The target is a fimbrial protein from Providencia stuartii.

Target sequence: MYYLTIPFGIGSYYDLGVTPTKSLYRFTRTSGILITFELKDCDTSLGTTVKASFSGSTNNEGLLRFAPGSEAKGAGIGLEYLDGRPISIDGKSNYSVQLVDGDMLIRLKAYVQGEREALANKSLVAGDFNAIMTYALSYE

Starting minibinder sequence: KRKFRLIKEKIQLELSNKGGKLSLKPKLRIEYLDKNGEKRVFELESSFSVKLGSDYTEEEFQEAFERMFQHVNDVMDAGDEEIDELLQ

Modelled complex:
């Protein structure tokens, strides 16, 4: 994930300024961007599941923070399954992934969400950002 | 077919957007068992950037993001290949 001022109207409407924050004030969060990871050469005779975990610096709502030095403020990055169930970025939650023989895909969504207080106080700041997240797969 | 058995793969993704330039810096760490059953570690890092400019559309952003995540998958593939070569 990354910068998301949100995409709506990035074209001509955004010539006038801070429309990404306007979208968060209206909808709270973005719809989400598909992330696809590939697992190659899986062999289910060695094991039928792998455990995935996600970690990073999170705010009190569980959203990934923009790193220090970022201009963007008042929002964070969330992860979810394609069906909308949330994925914790706490480094302690493990998510089992069912393997198939050969190659397979793991799909999830990343979204930007305004923090509750920033939305209420209308204190979102758009701008450049840096974000760091770690993705880990444990095969046993 | 791999000449090693994966134990753990860890990839740290540093994503930045600065003035419409999207940059991704993946750092890959693979823990594996070699054919003698000994635990070893392999590490690889890379950098990839896409410039969108200041007036990009949603479609342009999505395409750039998809290219960046294809790079992540390519880095993981490269890690597997390098380990196989080391174990020749």
């Amino acid at each position: 994930m990354y910068y998301l001022t949100i995409p709506f109207g990035i074209g001509s409407y955004y010539d006038l300024g801070v429309t990404p924050t306007k979208s968060l004030y209206r909808f709270t969060r973005t719809s989400g961007i598909l992330i696809t990871f590939e697992l190659k050469d899986c062999d289910t005779s060695l094991g039928t599941t792998v455990k995935a975990s996600f970690s990073g610096s999170t705010n009190n709502e569980g959203l990934l923070r923009f790193a220090p030095g970022s201009e963007a403020k008042g929002a964070g990055i969330g992860l979810e399954y394609l069906d909308g169930r949330p994925i914790s970025i706490d480094g302690k939650s493990n998510y089992s992934v069912q393997l198939v023989d050969g190659d397979m895909l793991i799909r999830l969504k990343a979204y930007v969400q305004g923090e509750r207080e920033a939305l209420a106080n209308k204190s979102l700041v758009a701008g450049d950002f840096n974000a760091i997240m770690t993705y880990a797969l444990s095969y046993e | 077919k791999r000449k090693f058995r994966l134990i753990k793969e860890k990839i740290q993704l540093e994503l930045s957007n600065k003035g419409g330039k999207l940059s991704l810096k993946p750092k890959l760490r693979i823990e594996y068992l070699d054919k003698n059953g000994e635990k070893r570690v392999f590490e690889l890092e890379s950098s990839f950037s896409v410039k969108l400019g200041s007036d990009y559309t949603e479609e342009e952003f999505q395409e750039a993001f998809e290219r960046m995540f294809q790079h992540v998958n390519d880095v993981m593939d490269a890690g597997d290949e390098e380990i196989d070569e080391l174990l020749q």

All structures and binding effects here are computed rather than measured, and they may be mistaken.

True or false: E14N weakens the binder's hold on the target.

Prediction: True, by a large margin. E14, on the binder's first strand, hydrogen-bonds to target N130 and rests against N130 and I132. The shorter asparagine keeps only I132, suggesting that reach matters here. The binder also shifts, losing hydrogen bonds from its R2 and G19. The starting design remains the incumbent.

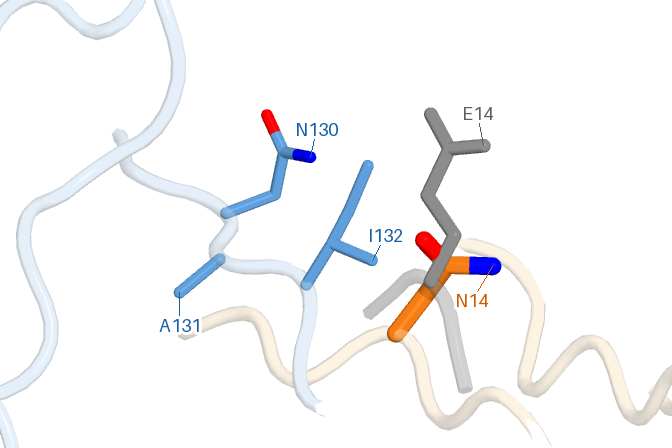
E14N beside target N130, A131 and I132, with the old side chain gray, the new one orange and target residues blue. Throughout, dashed lines are the polar contacts of just the one model drawn; the text goes by what most predictions agree on, which may be fewer bonds.

If we introduce L6I, does binding go down?

Prediction: Yes, it drops, so L6 stays. Both side chains lie against target Y139, and the contacts offer no clear explanation. Isoleucine branches closer to the backbone, which may account for the shifted pose.

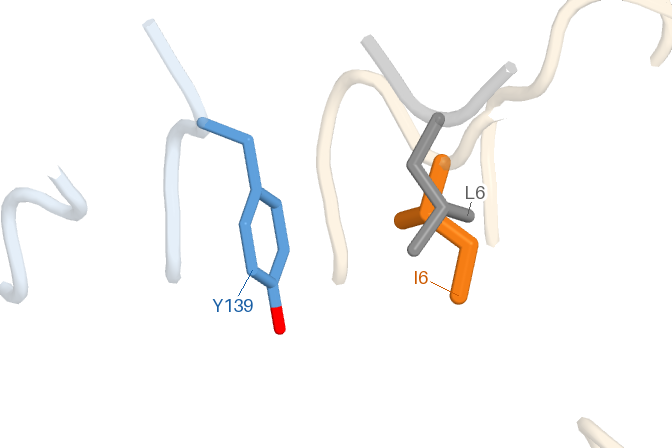
L6I beside target Y139.

How would R2T/K8E/E14L change engagement with the target?

Prediction: Engagement weakens, and the mutations are dropped. Binder loop residue R2 loses its hydrogen bond to the backbone of target K40, while position 8 only grazes the target either way. Leucine at 14 touches target I132 but cannot hydrogen-bond to N130. Either lost bond could contribute.

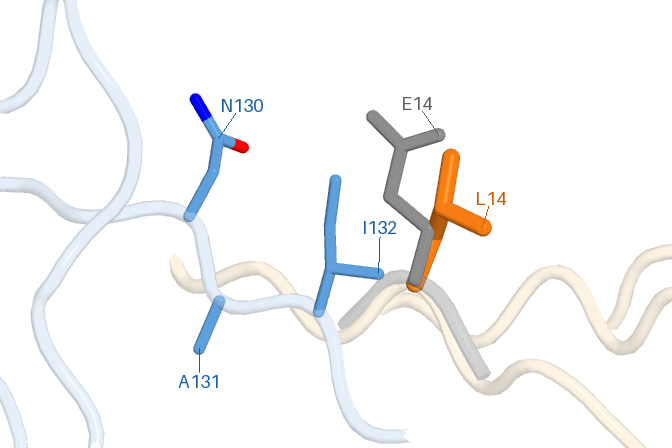
E14L with target N130, A131 and I132.

Is there any binding benefit from F61W?

Prediction: No benefit, no harm, and F61 stays. This residue on the binder's first helix nestles against target Y2, L4 and I33. The bulkier tryptophan only brushes I6 and I33 in a shifted pose, so the original packing seems dispensable.

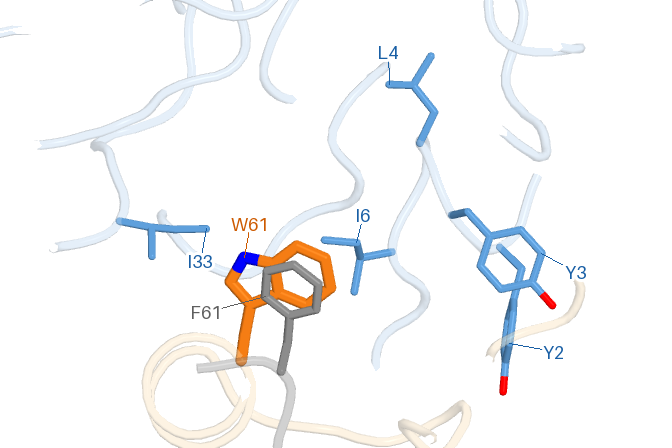
F61W with target Y2, Y3, L4, I6 and I33.

What is the verdict on R2W/Q12I/E58L: tighter, looser or the same?

Prediction: Looser, so the incumbent stands. Binder position 2 loses its bond to target K40, and strand position 12 trades target I132 for T134. On the helix, E58 lies against target P7, whereas leucine hardly reaches F8. The added hydrophobic side chains find little new packing, though no single mutation can be blamed.

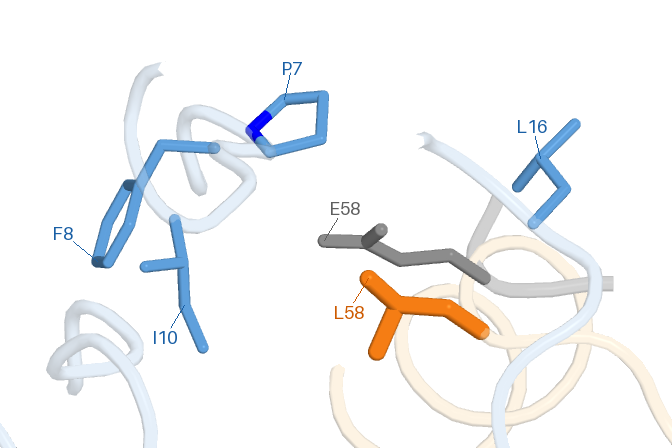
E58L with target P7, F8, I10 and L16.

Would the E9R variant lose its grip on the target?

Prediction: No, its grip tightens, and it becomes the incumbent. Binder strand position 9 keeps its backbone pairing with target L137, along with its hydrogen bond and packing with Y139. Arginine also lies against L137, probably helped by its longer hydrocarbon stem. As the pose adjusts, binder R2 gains contact with target D41.

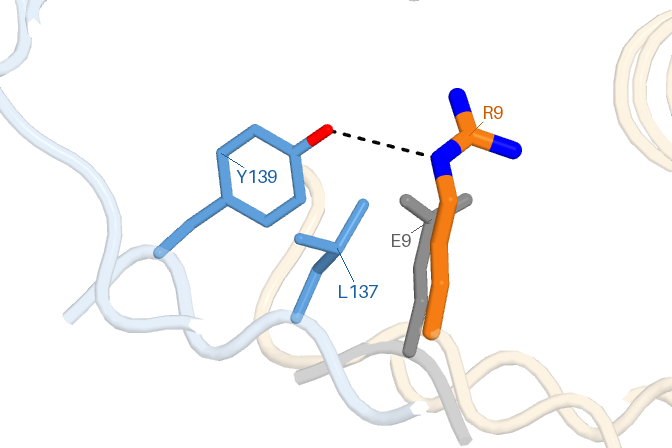
E9R with target L137 and Y139.

True or false: adding L44F/F69Y/N73G makes a weaker binder.

Prediction: True, much weaker, and none is kept. Binder position 44 makes no lasting target contact either way. On the helix, F69 covers target I35 and F37, but tyrosine moves to Y3. Glycine gives up N73's hydrogen bonds to the backbone of target T36 and E38. Unseating the helix is a plausible cause, though binder R9 loses packing too.

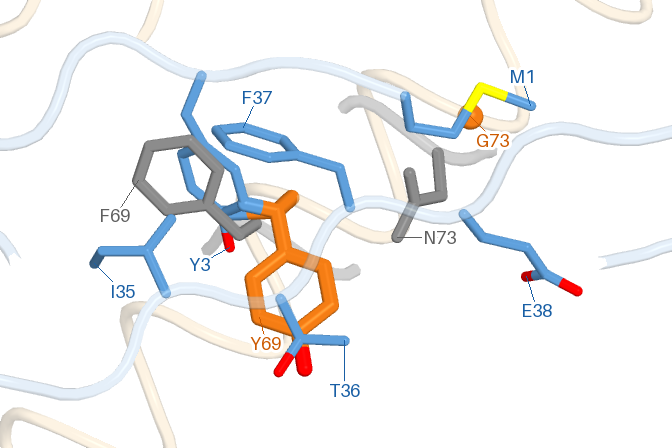
F69Y and N73G with target M1, Y3 and I35 through E38.

If R2W goes in alone, does binding fall?

Prediction: Yes, sharply, so R2 stays. In the incumbent it hydrogen-bonds to the backbone of target K40 and D41. Tryptophan instead settles against C42 and Y139, while binder R9 loses its packing on L137 and Y139. Aromatic bulk appears a poor substitute for arginine's flexible hydrogen-bond donors.

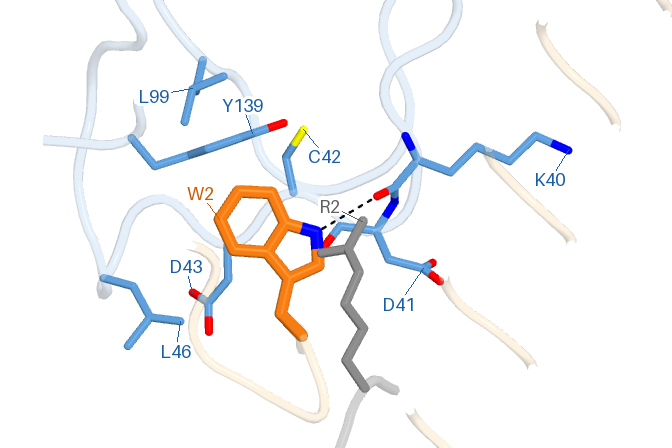
R2W with nearby target residues, including K40, D41, C42 and Y139.

What would R67A do to engagement?

Prediction: Engagement is essentially unchanged, and R67 is retained. Neither side chain at this binder helix position touches the target consistently, which fits the neutral result. The pose shifts a little or more, bringing binder F61 against target P7 without evident gain.

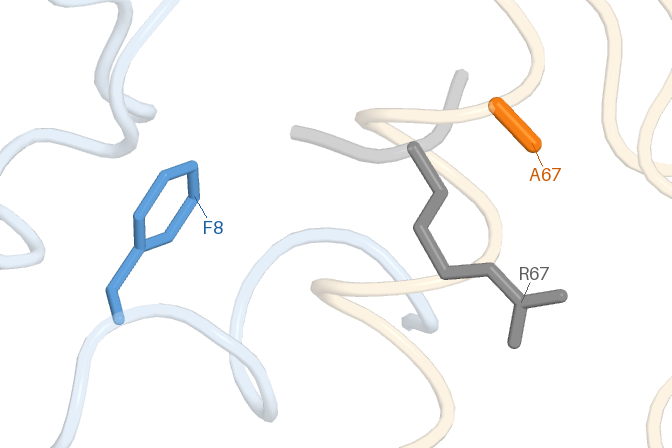
R67A with target F8.

Does R9M/E14T/L22W offer any binding benefit?

Prediction: None; it is a serious liability and is discarded. Methionine preserves the backbone pairing with target L137 but loses R9's side-chain contacts with L137 and Y139. Threonine loses E14's bond to target N130, and binder R2 lets go of K40 and D41. Tryptophan on the binder's second strand newly reaches target F129, apparently too little compensation.

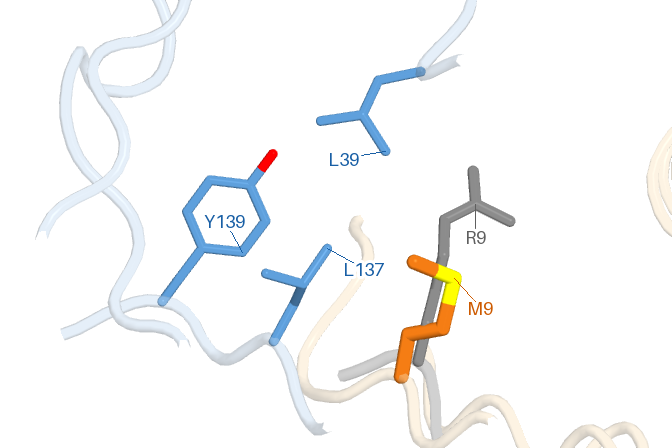
R9M with target L39, L137 and Y139.

Tighter, looser or the same with S16T/G20N/F61Y?

Prediction: Tighter, and all three enter the incumbent. Binder S16 merely touches target N130, whereas threonine hydrogen-bonds to it. Loop position 20 has no steady contact before or after. Tyrosine at 61 keeps target I33 and exchanges L16 for P7, while binder Q62 and F65 gain I33 and F8, respectively. Binder R9 loses its bond to Y139. Both strand and helix may contribute, but the credit cannot be divided.

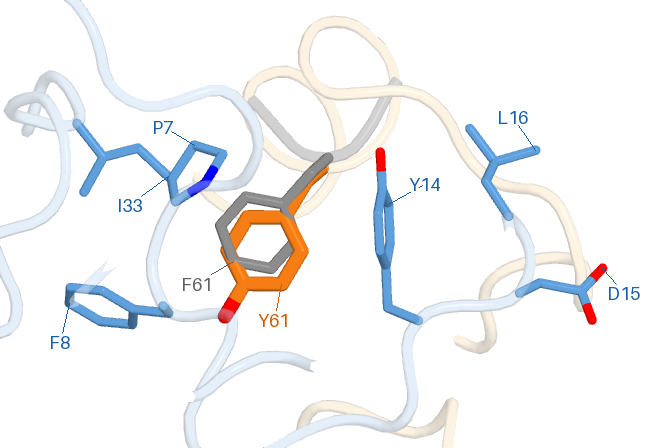
F61Y with target P7, F8, Y14, D15, L16 and I33.

Would K8L/I11P/F69Y loosen the binder's grip?

Prediction: Yes, severely, and the incumbent stays. The variant has no reliable bound pose, so its contacts are unknown. Beforehand, binder K8 skims the target, I11 pairs with the backbone of target Y135, and F69 covers target I35 and F37. Proline lacks the backbone NH used in strand pairing, making it a suspect, although F69Y may also contribute.

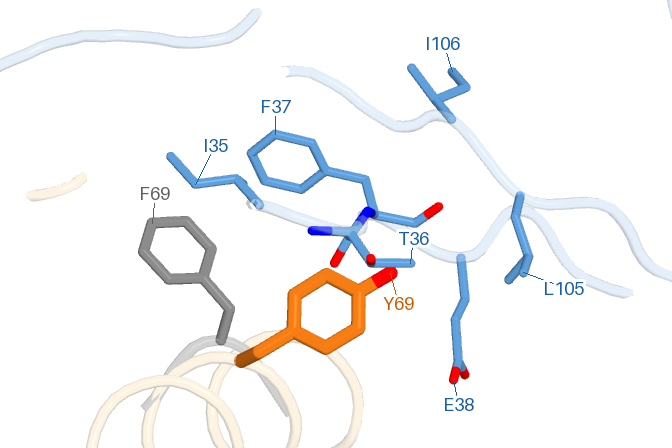
F69Y laid onto the earlier design's pose, with target I35 through E38, L105 and I106.

True or false: L6K/L15M/G19H reduces binding.

Prediction: True, greatly, and the set is rejected. Binder position 6 still touches target Y139, and position 19 keeps its backbone bond to D128. Methionine at 15 retains the pairing with target A131 but loses leucine's packing against F8 and F129. Branched leucine may fit those rings better, though its role is not isolated.

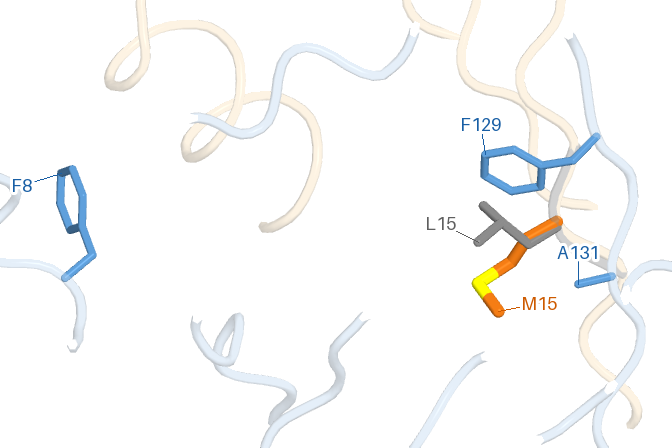
L15M with target F8, F129 and A131.

If we introduce I11G, does binding decline?

Prediction: No, it rises, giving a new incumbent. Glycine retains the backbone hydrogen bonding to target Y135. Binder L13 moves from target F37 onto Y135, R5 gains L46, and R9 recovers its bond to Y139. Binder D77 also no longer sits near the like-charged target E38. Glycine usually destabilizes strands, but here removing the side chain may make room for the Y135 ring.

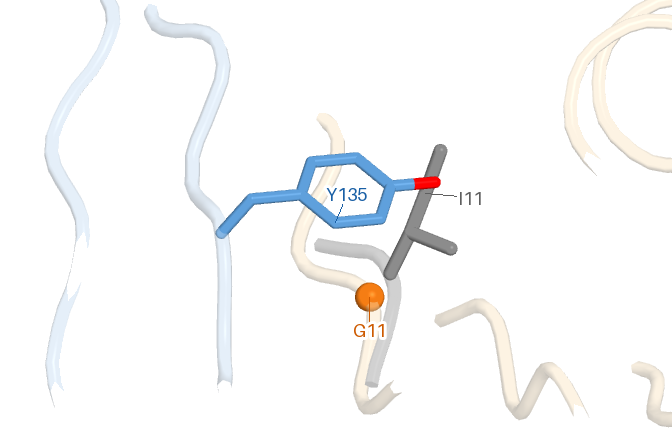
I11G beside target Y135.

How would I7L alter engagement?

Prediction: It stays about level, and I7 is kept. Binder position 7 pairs with target Y139 through its backbone, which leucine does equally. Binder E58 loses contact with target T5 at no apparent cost.

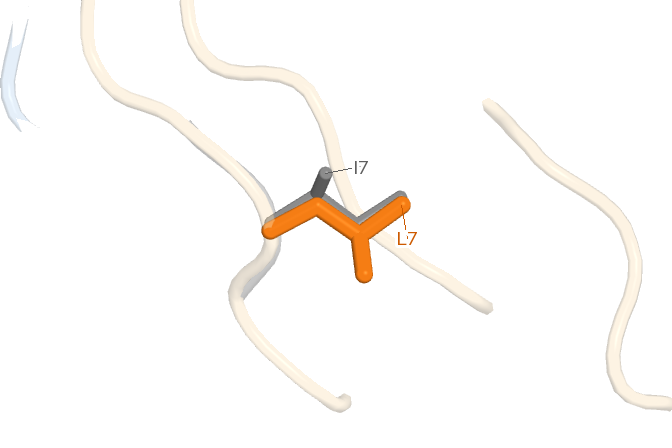
I7L, with no target residue near enough to be drawn.

Is anything gained in binding from E31T?

Prediction: Neither gain nor loss, so E31 remains. This position on the binder's second strand has no persistent target contact with either residue, which probably explains why removing its charge matters little.

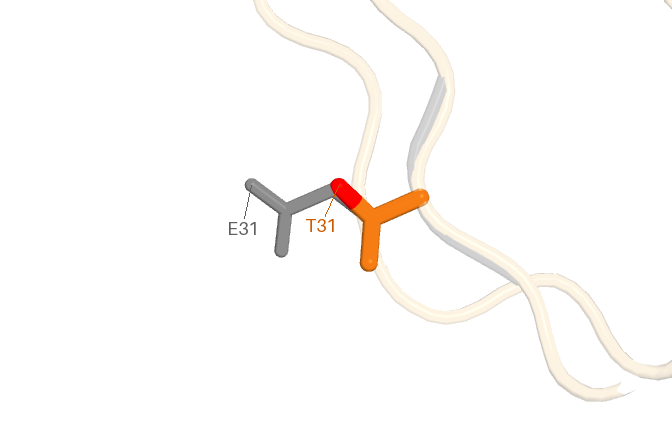
E31T, with no target residue within drawing range.

The best design overall carries E9R/I11G/S16T/G20N/F61Y. It is predicted to bind far better than the starting design, with a confidently modelled interface.

Final sequence: KRKFRLIKRKGQLELTNKGNKLSLKPKLRIEYLDKNGEKRVFELESSFSVKLGSDYTEEEYQEAFERMFQHVNDVMDAGDEEIDELLQ

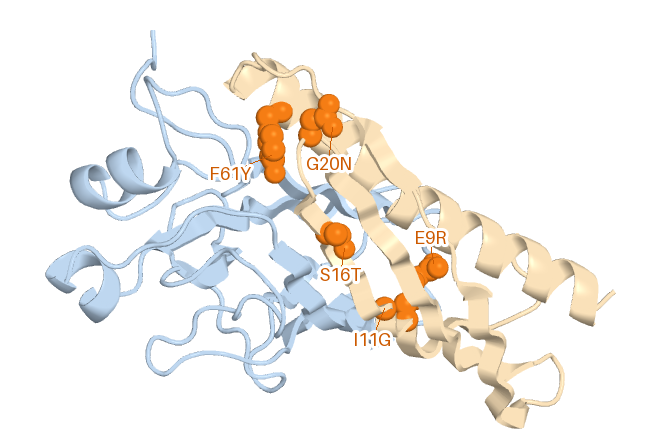
The final complex, with the target pale blue, the binder pale orange and side chains that differ from the start as orange spheres.

The predictions favor a binder strand whose positions 7 to 17 pair, at alternate residues, with the target backbone from Y139 to F129. Along it, they favor leucine at 6, arginine at 9 against target L137 and Y139, and glycine at 11 opposite Y135. Further on, they favor glutamate at 14 to reach target N130 and, less certainly, leucine at 15 against F8 and F129 and threonine at 16. Binder R2 secures the target's K40–D41 loop.

On the binder helix, the favored design places aromatics at 61, 65 and 69 over the target's hydrophobic surface at F8, I33, I35 and F37. Binder N73 hydrogen-bonds to the target backbone, and D77 forms a salt bridge with target K40.

The predictions argue against tryptophan at binder position 2, isoleucine at 6 and asparagine at 14. Proline in the pairing strand, tyrosine at 69 and glycine at 73 also look risky, though each appears only alongside other mutations.